# Mutating a nanobody against an Immunity protein 35 domain

The target is an Immunity protein 35 domain-containing protein from Flavobacteriales.

Target sequence: MNLTEKEAIELGLKIMKDISFLFDESDNIIAVYTDKSETKVISNNSWLVGFPYGKEDYGRNVGANLIIDDELKKGIDISFRNGSITLGYDEEKDKYFVAKKFP

Starting nanobody, numbered sequentially rather than by an antibody scheme: EVQLLESGGGEVQPGGSLRLSCAASGFPLDEFAGSWYRQAPGKQREWVSHILNNGSANYAESVKGRFTISRDNAKNTLYLQMSSLRAEDTAVYYCARFKFSEFGIEQVWGQGTLVTVKP

Computed backbone of the complex, before any changes:
């Protein structure tokens, strides 16, 4: 493990701010460490950071799951109910951006 | 019903050992990362250990070398073997399971089992 849970949450908060992804800040943010069997998009172990967003949908908030590569210490992808975002990183500005959306 | 039930807590002297069990029902435990947390009186809940789907385990620095997490898939049960117990290990111990979905990270927690290490 290269990032701590706290560091993964802090990086996740920065990423969501950089790309202007709005989420419910009143809920607890959780980070869970996992392997490639869970992420399917990277081979390294990862932090998954869950961001509840939107109003409750039939009694539940929806969530966005951010994948942080623990070896690279970088955000990779965000998945949510109806799509995903592939992240890019601008090293000169220290700022993440949306490289690709699906759909 | 998805449930986790911890057991095995109790009183022990410093240097003693205990094995905690977490029986899972309603889902196969081997499909999810299994985790142990603890909460001492007046403190925030803290992570203790996890075992990943691939069987690898990690530990908080404060318990490394003294605690061992394991899983018995046939019994659908998560274990925490604790040895060389210290007064600062006194806490309620919780197991947890996390599931990733379109609703974010879904959490299942047990009710906890108390471990008391006598001074």

All structures and binding effects here are computed, not measured, and may be mistaken.

## E102D, F103G and I105L

Together, E102D, F103G and I105L in CDR3 are predicted to impair binding. In the starting nanobody, Glu102 forms a salt bridge with target Arg81, Phe103 lies against target Arg60, and Ile105 covers target Ile30, Val32 and Gly50. Losing a ring and reshaping a hydrophobic side chain may loosen this fit, but the variant cannot be placed reliably. The starting design remains the incumbent, the best so far, on which each new variant is built.

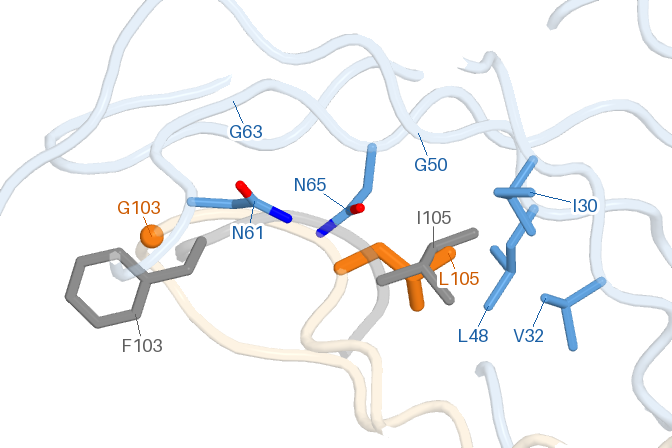
I105L and F103G, with old side chains gray and new ones orange, near target Ile30, Val32 and Gly63 in blue. Each close-up shows one of several predicted models, with close polar atoms joined by dashes; only those that persist from model to model count as bonds in the text.

## S101D and E102D

The calculation disfavors S101D with E102D. The incumbent's Ser101 and Glu102 make backbone hydrogen bonds to target Asn65 and Gly63, respectively. Adjacent aspartates might disturb the loop shape those bonds require, although there is no dependable model to check.

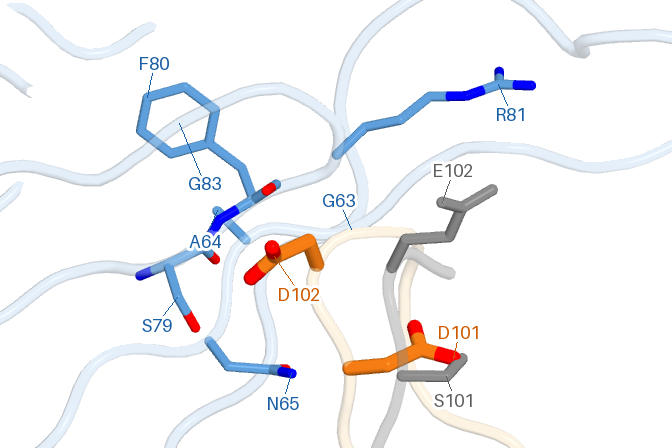
S101D and E102D, overlaid on the incumbent's pose, near target Gly63, Asn65 and Arg81.

## E102D, F103G, I105L and Q107A

Combining E102D, F103G, I105L and Q107A is expected to reduce affinity. This repeats the first variant and also trims binder Gln107, which rests on target Ile30. The binding mode is again uncertain, and alanine offers no rescue.

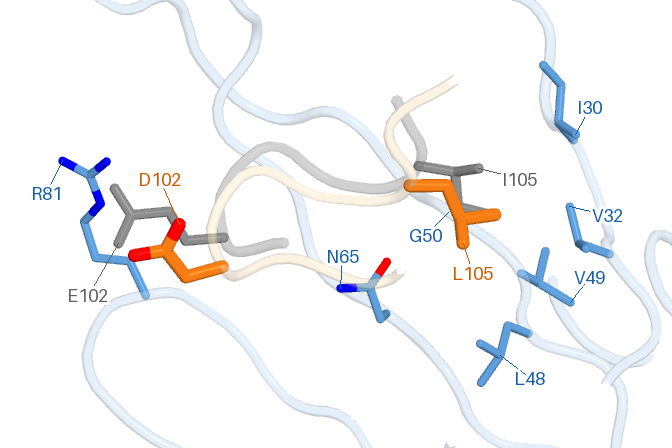
I105L and E102D with target Ile30, Val32 and Arg81.

## N53Q, N58D, F103H and E106P

With N53Q, N58D, F103H and E106P, predicted binding is greatly reduced. The incumbent's Asn53 hydrogen-bonds to target Ser37, while its Asn58 and Phe103 meet target Met1 and Arg60. Binder Glu106 has no steady partner, but proline there could constrain CDR3. No convincing complex emerges to distinguish these effects.

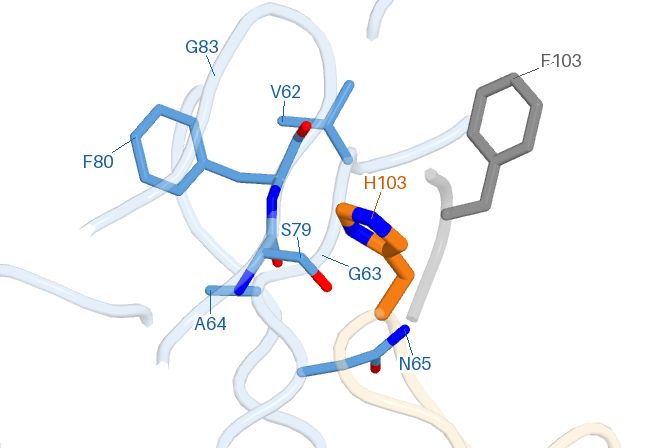
F103H, overlaid on the incumbent's pose, near target Val62, Gly63 and Phe80.

## L52H, F98H and F100I

The set L52H, F98H and F100I is predicted to be strongly deleterious. Binder Leu52 ordinarily contacts target Tyr33 and Thr34, Phe98 covers target Ile30 and Val32, and Phe100 reaches target Val32, Glu38 and Leu48. A polar histidine may suit the hydrophobic patch under position 98 poorly, though the variant's placement is unresolved.

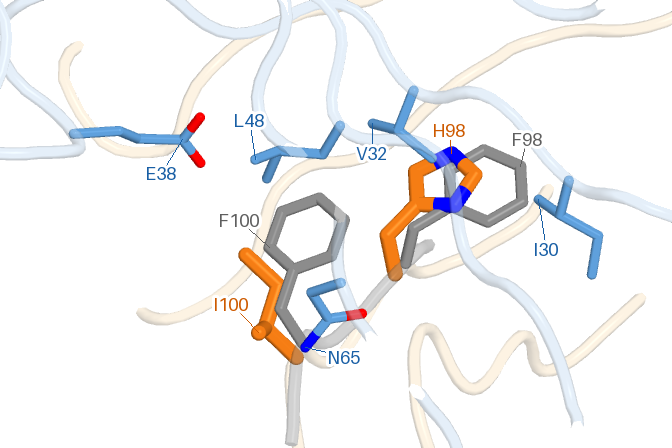
F98H and F100I with target Ile30, Val32 and Leu48.

## H50I, N58F and E102T

Introducing H50I, N58F and E102T is expected to enhance affinity, and this variant becomes the incumbent. Where binder Asn58 touched target Met1, Phe58 now lies against target Tyr33. Binder Ile50 only grazes target Val32 and Tyr33, and Thr102 gives up glutamate's salt bridge and backbone bond for slight contact with target Phe80 and Arg81. The new aromatic pairing may explain the gain, but no mutation is isolated.

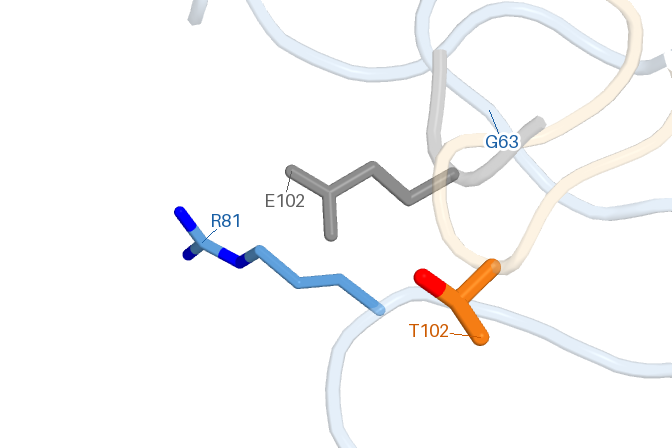
E102T beside target Gly63 and Arg81.

## L52H and F100I

Predicted binding is improved by L52H with F100I, and both are carried forward. Binder His52 keeps leucine's contact with target Thr34 and adds a hydrogen bond to the backbone of target Tyr33, which a leucine side chain cannot make. Binder Ile100 retains only target Leu48 as a partner, while binder Ser56 and Phe58 gain contact with target Asp35.

The same pair was disfavored alongside F98H. That casts suspicion on His98, although the background has also changed.

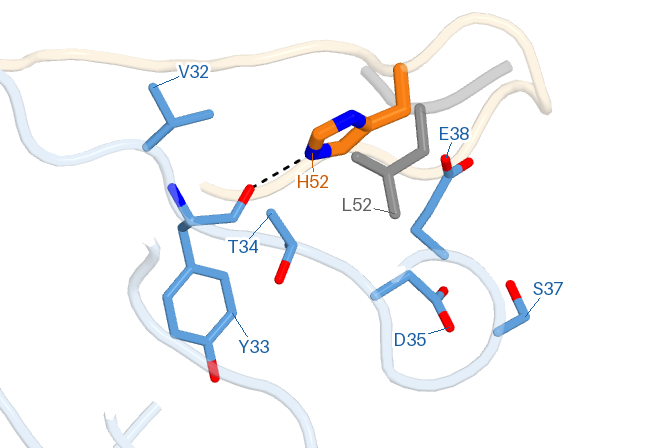
L52H beside target Tyr33, Thr34 and Asp35.

## I50F, N54D and E106D

The trio I50F, N54D and E106D is heavily disfavored by the calculation. In the incumbent, Asn54 hydrogen-bonds to target Ser37 and Glu106 now pairs with target Arg60. No reliable complex is found. Possibly Asp54 repels target Asp35 and Glu38, Asp106 falls short of the arginine, or Phe50 crowds the interface.

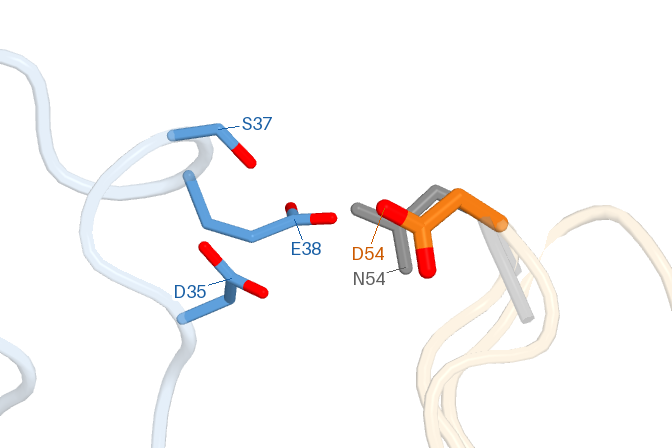
N54D, overlaid on the incumbent's pose, near target Asp35, Ser37 and Glu38.

## N53T, F103Y and I105V

N53T, F103Y and I105V are jointly predicted to impair binding. Binder Ile105 sits against target Ile30, Val32, Leu48 and Gly50, which the smaller valine only skims. Binder Phe103 by now makes the backbone bond to target Gly63 and leans on target Arg81, whereas Tyr103 turns to target Arg60 and Val62. Position 53 brushes target Glu38 either way, so a looser CDR3 is the likelier cause.

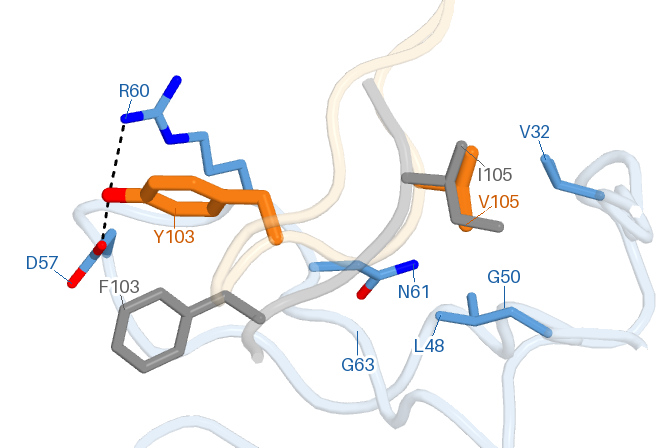
F103Y and I105V near target Val32, Leu48 and Arg60, with the old binder overlaid on the new pose.

## H52L, F98L, I100T and E106Y

H52L, F98L, I100T and E106Y are expected to reduce affinity sharply. The nanobody shifts, losing the His52 hydrogen bond, the Phe98 contact with target Ile30 and the Glu106 salt bridge. Its framework Trp47 also leaves target Glu5 and Trp47. Binder Thr100 gains hydrogen bonds to target Ser37 and Glu38, as does CDR2 to target Asp35, but these apparently do not compensate.

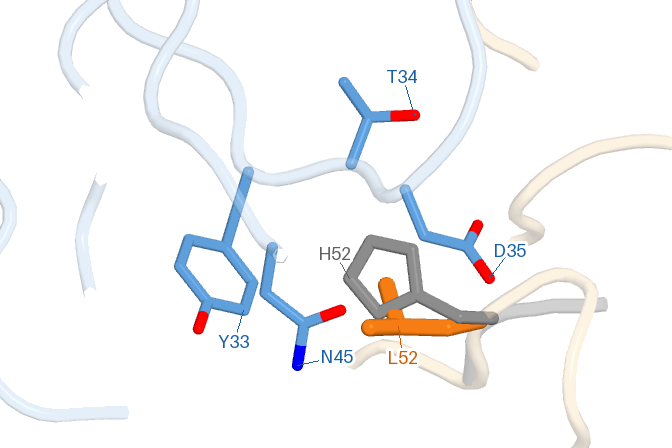
H52L near target Tyr33, Thr34 and Asn45, with the old binder overlaid on the new pose.

## I50H, F98H, F103G and G104P

The calculation strongly disfavors I50H, F98H, F103G and G104P together. The binder loses the phenyl rings that meet target Ile30, Val32 and Arg81. Proline also replaces a flexible glycine close to target Gly63 and Asn65, perhaps distorting CDR3. The new contacts cannot be assigned with confidence.

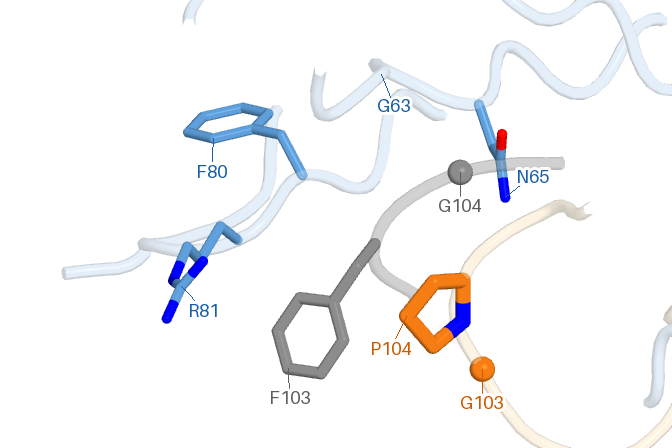
F103G and G104P, overlaid on the incumbent's pose, near target Gly63, Asn65 and Arg81.

## H52L, S56A, S101W and F103L

For H52L, S56A, S101W and F103L, predicted binding is much reduced. The first two remove side-chain hydrogen bonds to target Tyr33 and Asp35. The others alter residues whose backbones bond to target Asn65 and Gly63. Tryptophan may be too bulky there, though no trustworthy structure is available to show it.

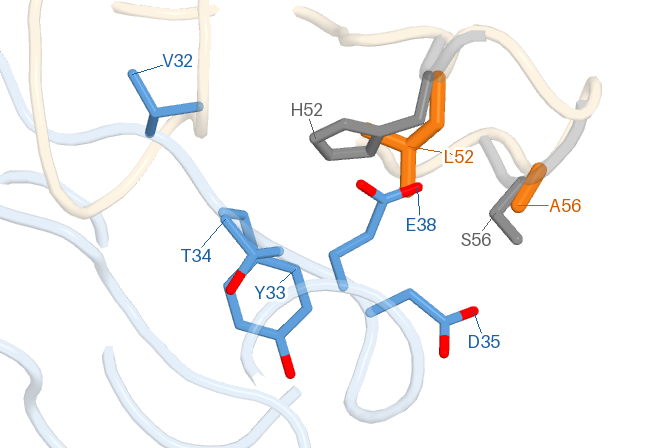
H52L and S56A, overlaid on the incumbent's pose, near target Tyr33 and Asp35.

## I50V and Y59N

I50V with Y59N is predicted to be roughly neutral, so the incumbent stays. Before and after, binder position 50 grazes target Val32 and Tyr33, and position 59 grazes target Met1. Such light contacts probably leave little to lose. Elsewhere, binder Phe58 gains target Thr34 while binder Trp109 leaves target Ile30.

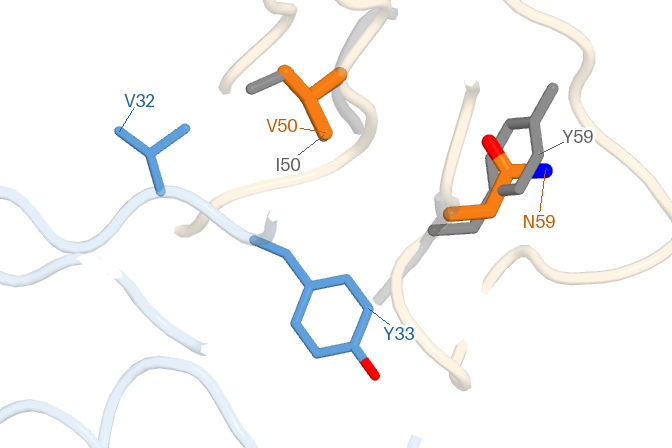
I50V and Y59N with target Val32 and Tyr33.

## H52F, F98V and I100L

The combination of H52F, F98V and I100L is predicted to impair binding severely. Binder Phe52 still meets target Thr34 but cannot supply histidine's hydrogen bond. Val98 loses target Ile30 and scarcely reaches target Val32. Although Leu100 adds contact with that valine, it seems insufficient to offset these losses.

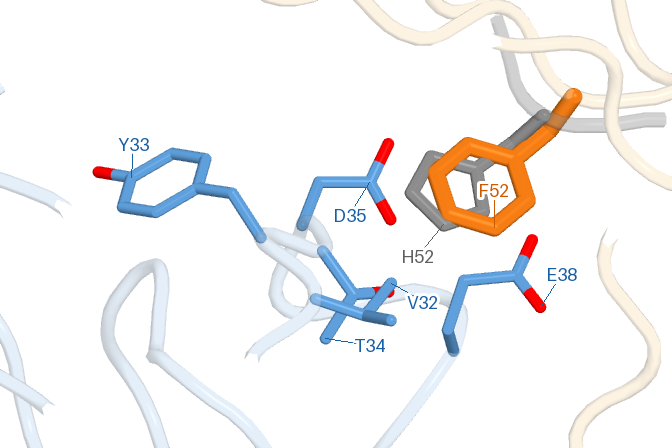
H52F beside target Tyr33 and Thr34.

## F58Y and F103Y

After F58Y and F103Y, predicted binding is essentially unchanged, and neither is kept here. Both rings preserve their contacts, while Tyr58 adds a hydrogen bond to target Asp35 and Tyr103 to target Arg60. Such bonds may only repay the cost of displacing water. The tolerance of Tyr103 also hints that I105V mattered more in the earlier variant containing both.

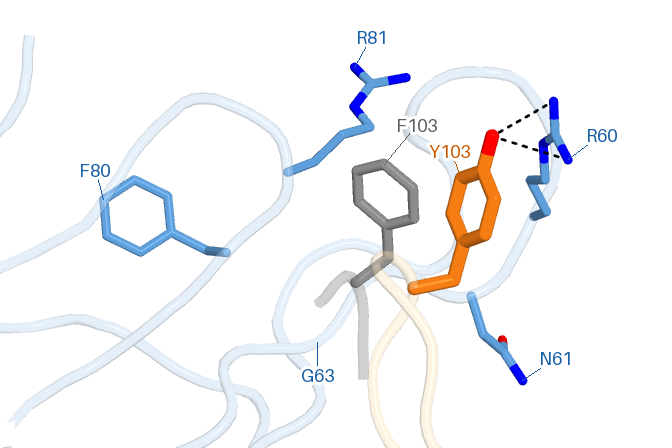
F103Y with target Arg60, Gly63 and Arg81.

## A33I, I50H, A57I and F58Y

As a group, A33I, I50H, A57I and F58Y are predicted to be beneficial, giving a new incumbent. The restored His50 presses against target Val32 and Tyr33, which isoleucine only brushed. Binder Tyr58 contacts target Tyr33 and Thr34, Ile33 lightly meets target Val32, and Ile57 has no steady partner. Fuller coverage of this strand may outweigh the lost hydrogen bonds from binder Asn54 and Ser56, though the credit cannot be divided.

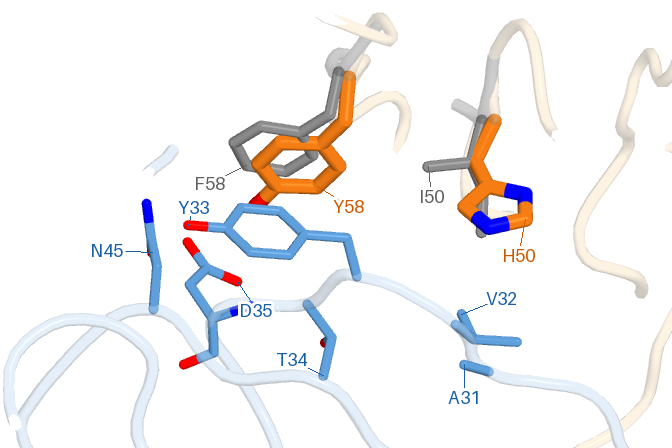
F58Y and I50H beside target Val32, Tyr33 and Thr34.

## H52F and Y59L

Pairing H52F with Y59L is expected to reduce affinity greatly. Binder position 59 remains in marginal contact with target Met1. Phe52 touches target Thr34 and Glu38 but loses the bond to the target Tyr33 backbone, while binder Tyr58 gains a bond to target Asp35. Since position 59 tolerated asparagine, losing His52 is the more plausible cause.

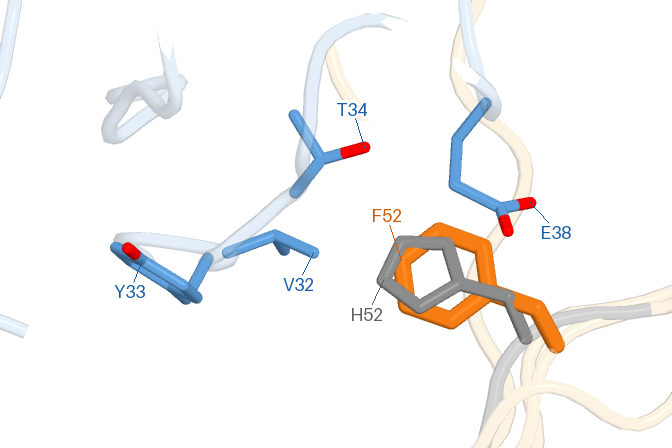
H52F with target Tyr33, Thr34 and Glu38.

## Y58G, I100V, S101T and I105L

Y58G, I100V, S101T and I105L are strongly disfavored by the calculation. Glycine removes the ring covering target Tyr33 and Thr34. The other mutations, though conservative, reshape residues facing target Leu48, Asn65, Ile30 and Gly50. With no settled binding mode, any of them could contribute.

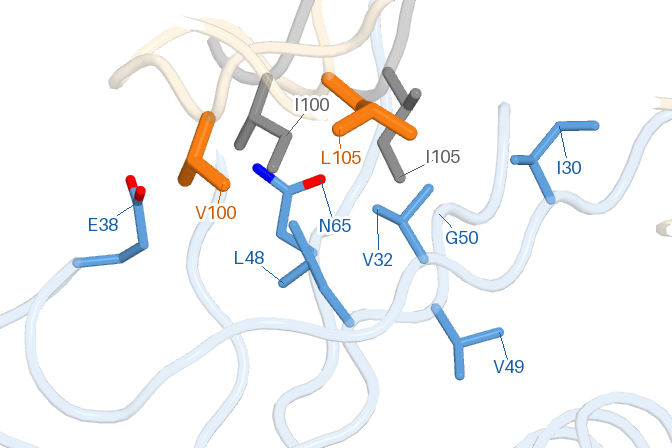
I105L and I100V with target Ile30, Leu48 and Gly50.

## Y58L and I105R

Y58L plus I105R is predicted to be highly deleterious. Leucine removes the aromatic partner of target Tyr33, and arginine brings a long, charged side chain to a position facing target Ile30 and Gly50. Burying that charge would probably be costly, but the modelled complex is too uncertain to confirm this.

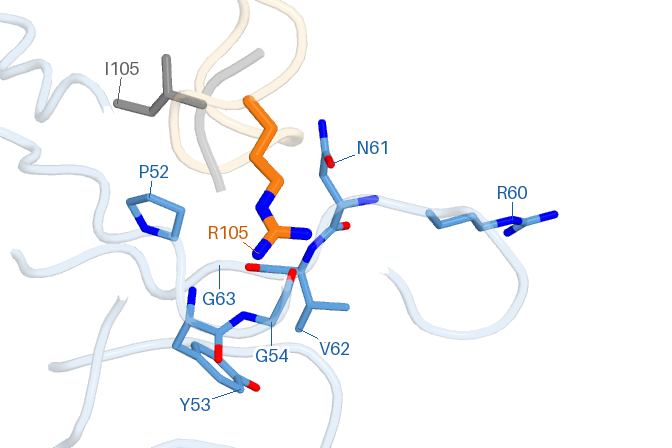
I105R, overlaid on the incumbent's pose, near target Tyr53, Arg60 and Val62.

## What the target wants from a binder

The best design carries A33I, L52H, A57I, N58Y, F100I and E102T, with position 50 back at histidine. Its predicted binding is greatly improved over the start, and its interface is modelled with moderate confidence.

Final sequence: EVQLLESGGGEVQPGGSLRLSCAASGFPLDEFIGSWYRQAPGKQREWVSHIHNNGSIYYAESVKGRFTISRDNAKNTLYLQMSSLRAEDTAVYYCARFKISTFGIEQVWGQGTLVTVKP

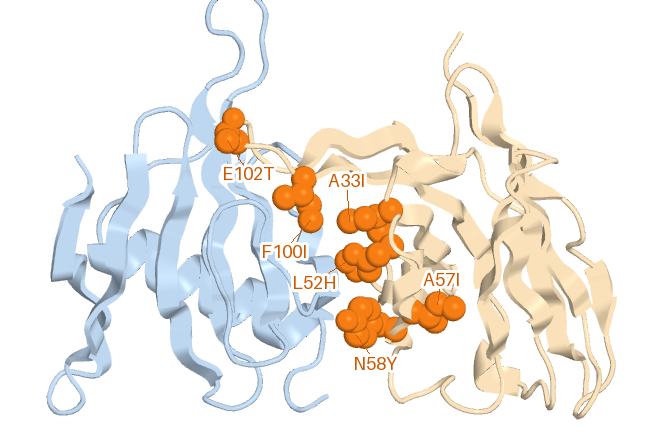
The final complex, with the target pale blue, the binder pale orange and side chains that differ from the start as orange spheres.

Because mutations always came in groups, preferences at single positions are inferences. In CDR2, the predictions favor histidine at 52, bonding to the backbone of target Tyr33, and an aromatic ring at 58 against that tyrosine. Binder His50 fills in beside target Val32, although isoleucine and valine are tolerated.

In CDR3, they favor Phe98, Ile100 and Ile105 over the hydrophobic surface around target Ile30, Leu48 and Gly50. A small Ser101 and an aromatic residue at 103 support backbone bonds to target Asn65 and Gly63, while the salt bridge from position 102 appears dispensable. Binder Arg45, Trp47, Gln107 and Trp109 complete the modelled interface.

The predictions argue against replacing His52 with a purely hydrophobic residue, shrinking Phe98, reshaping or charging Ile105, swapping interface rings for glycine, and putting proline into CDR3. Extra hydrogen bonds alone bring no dependable predicted gain.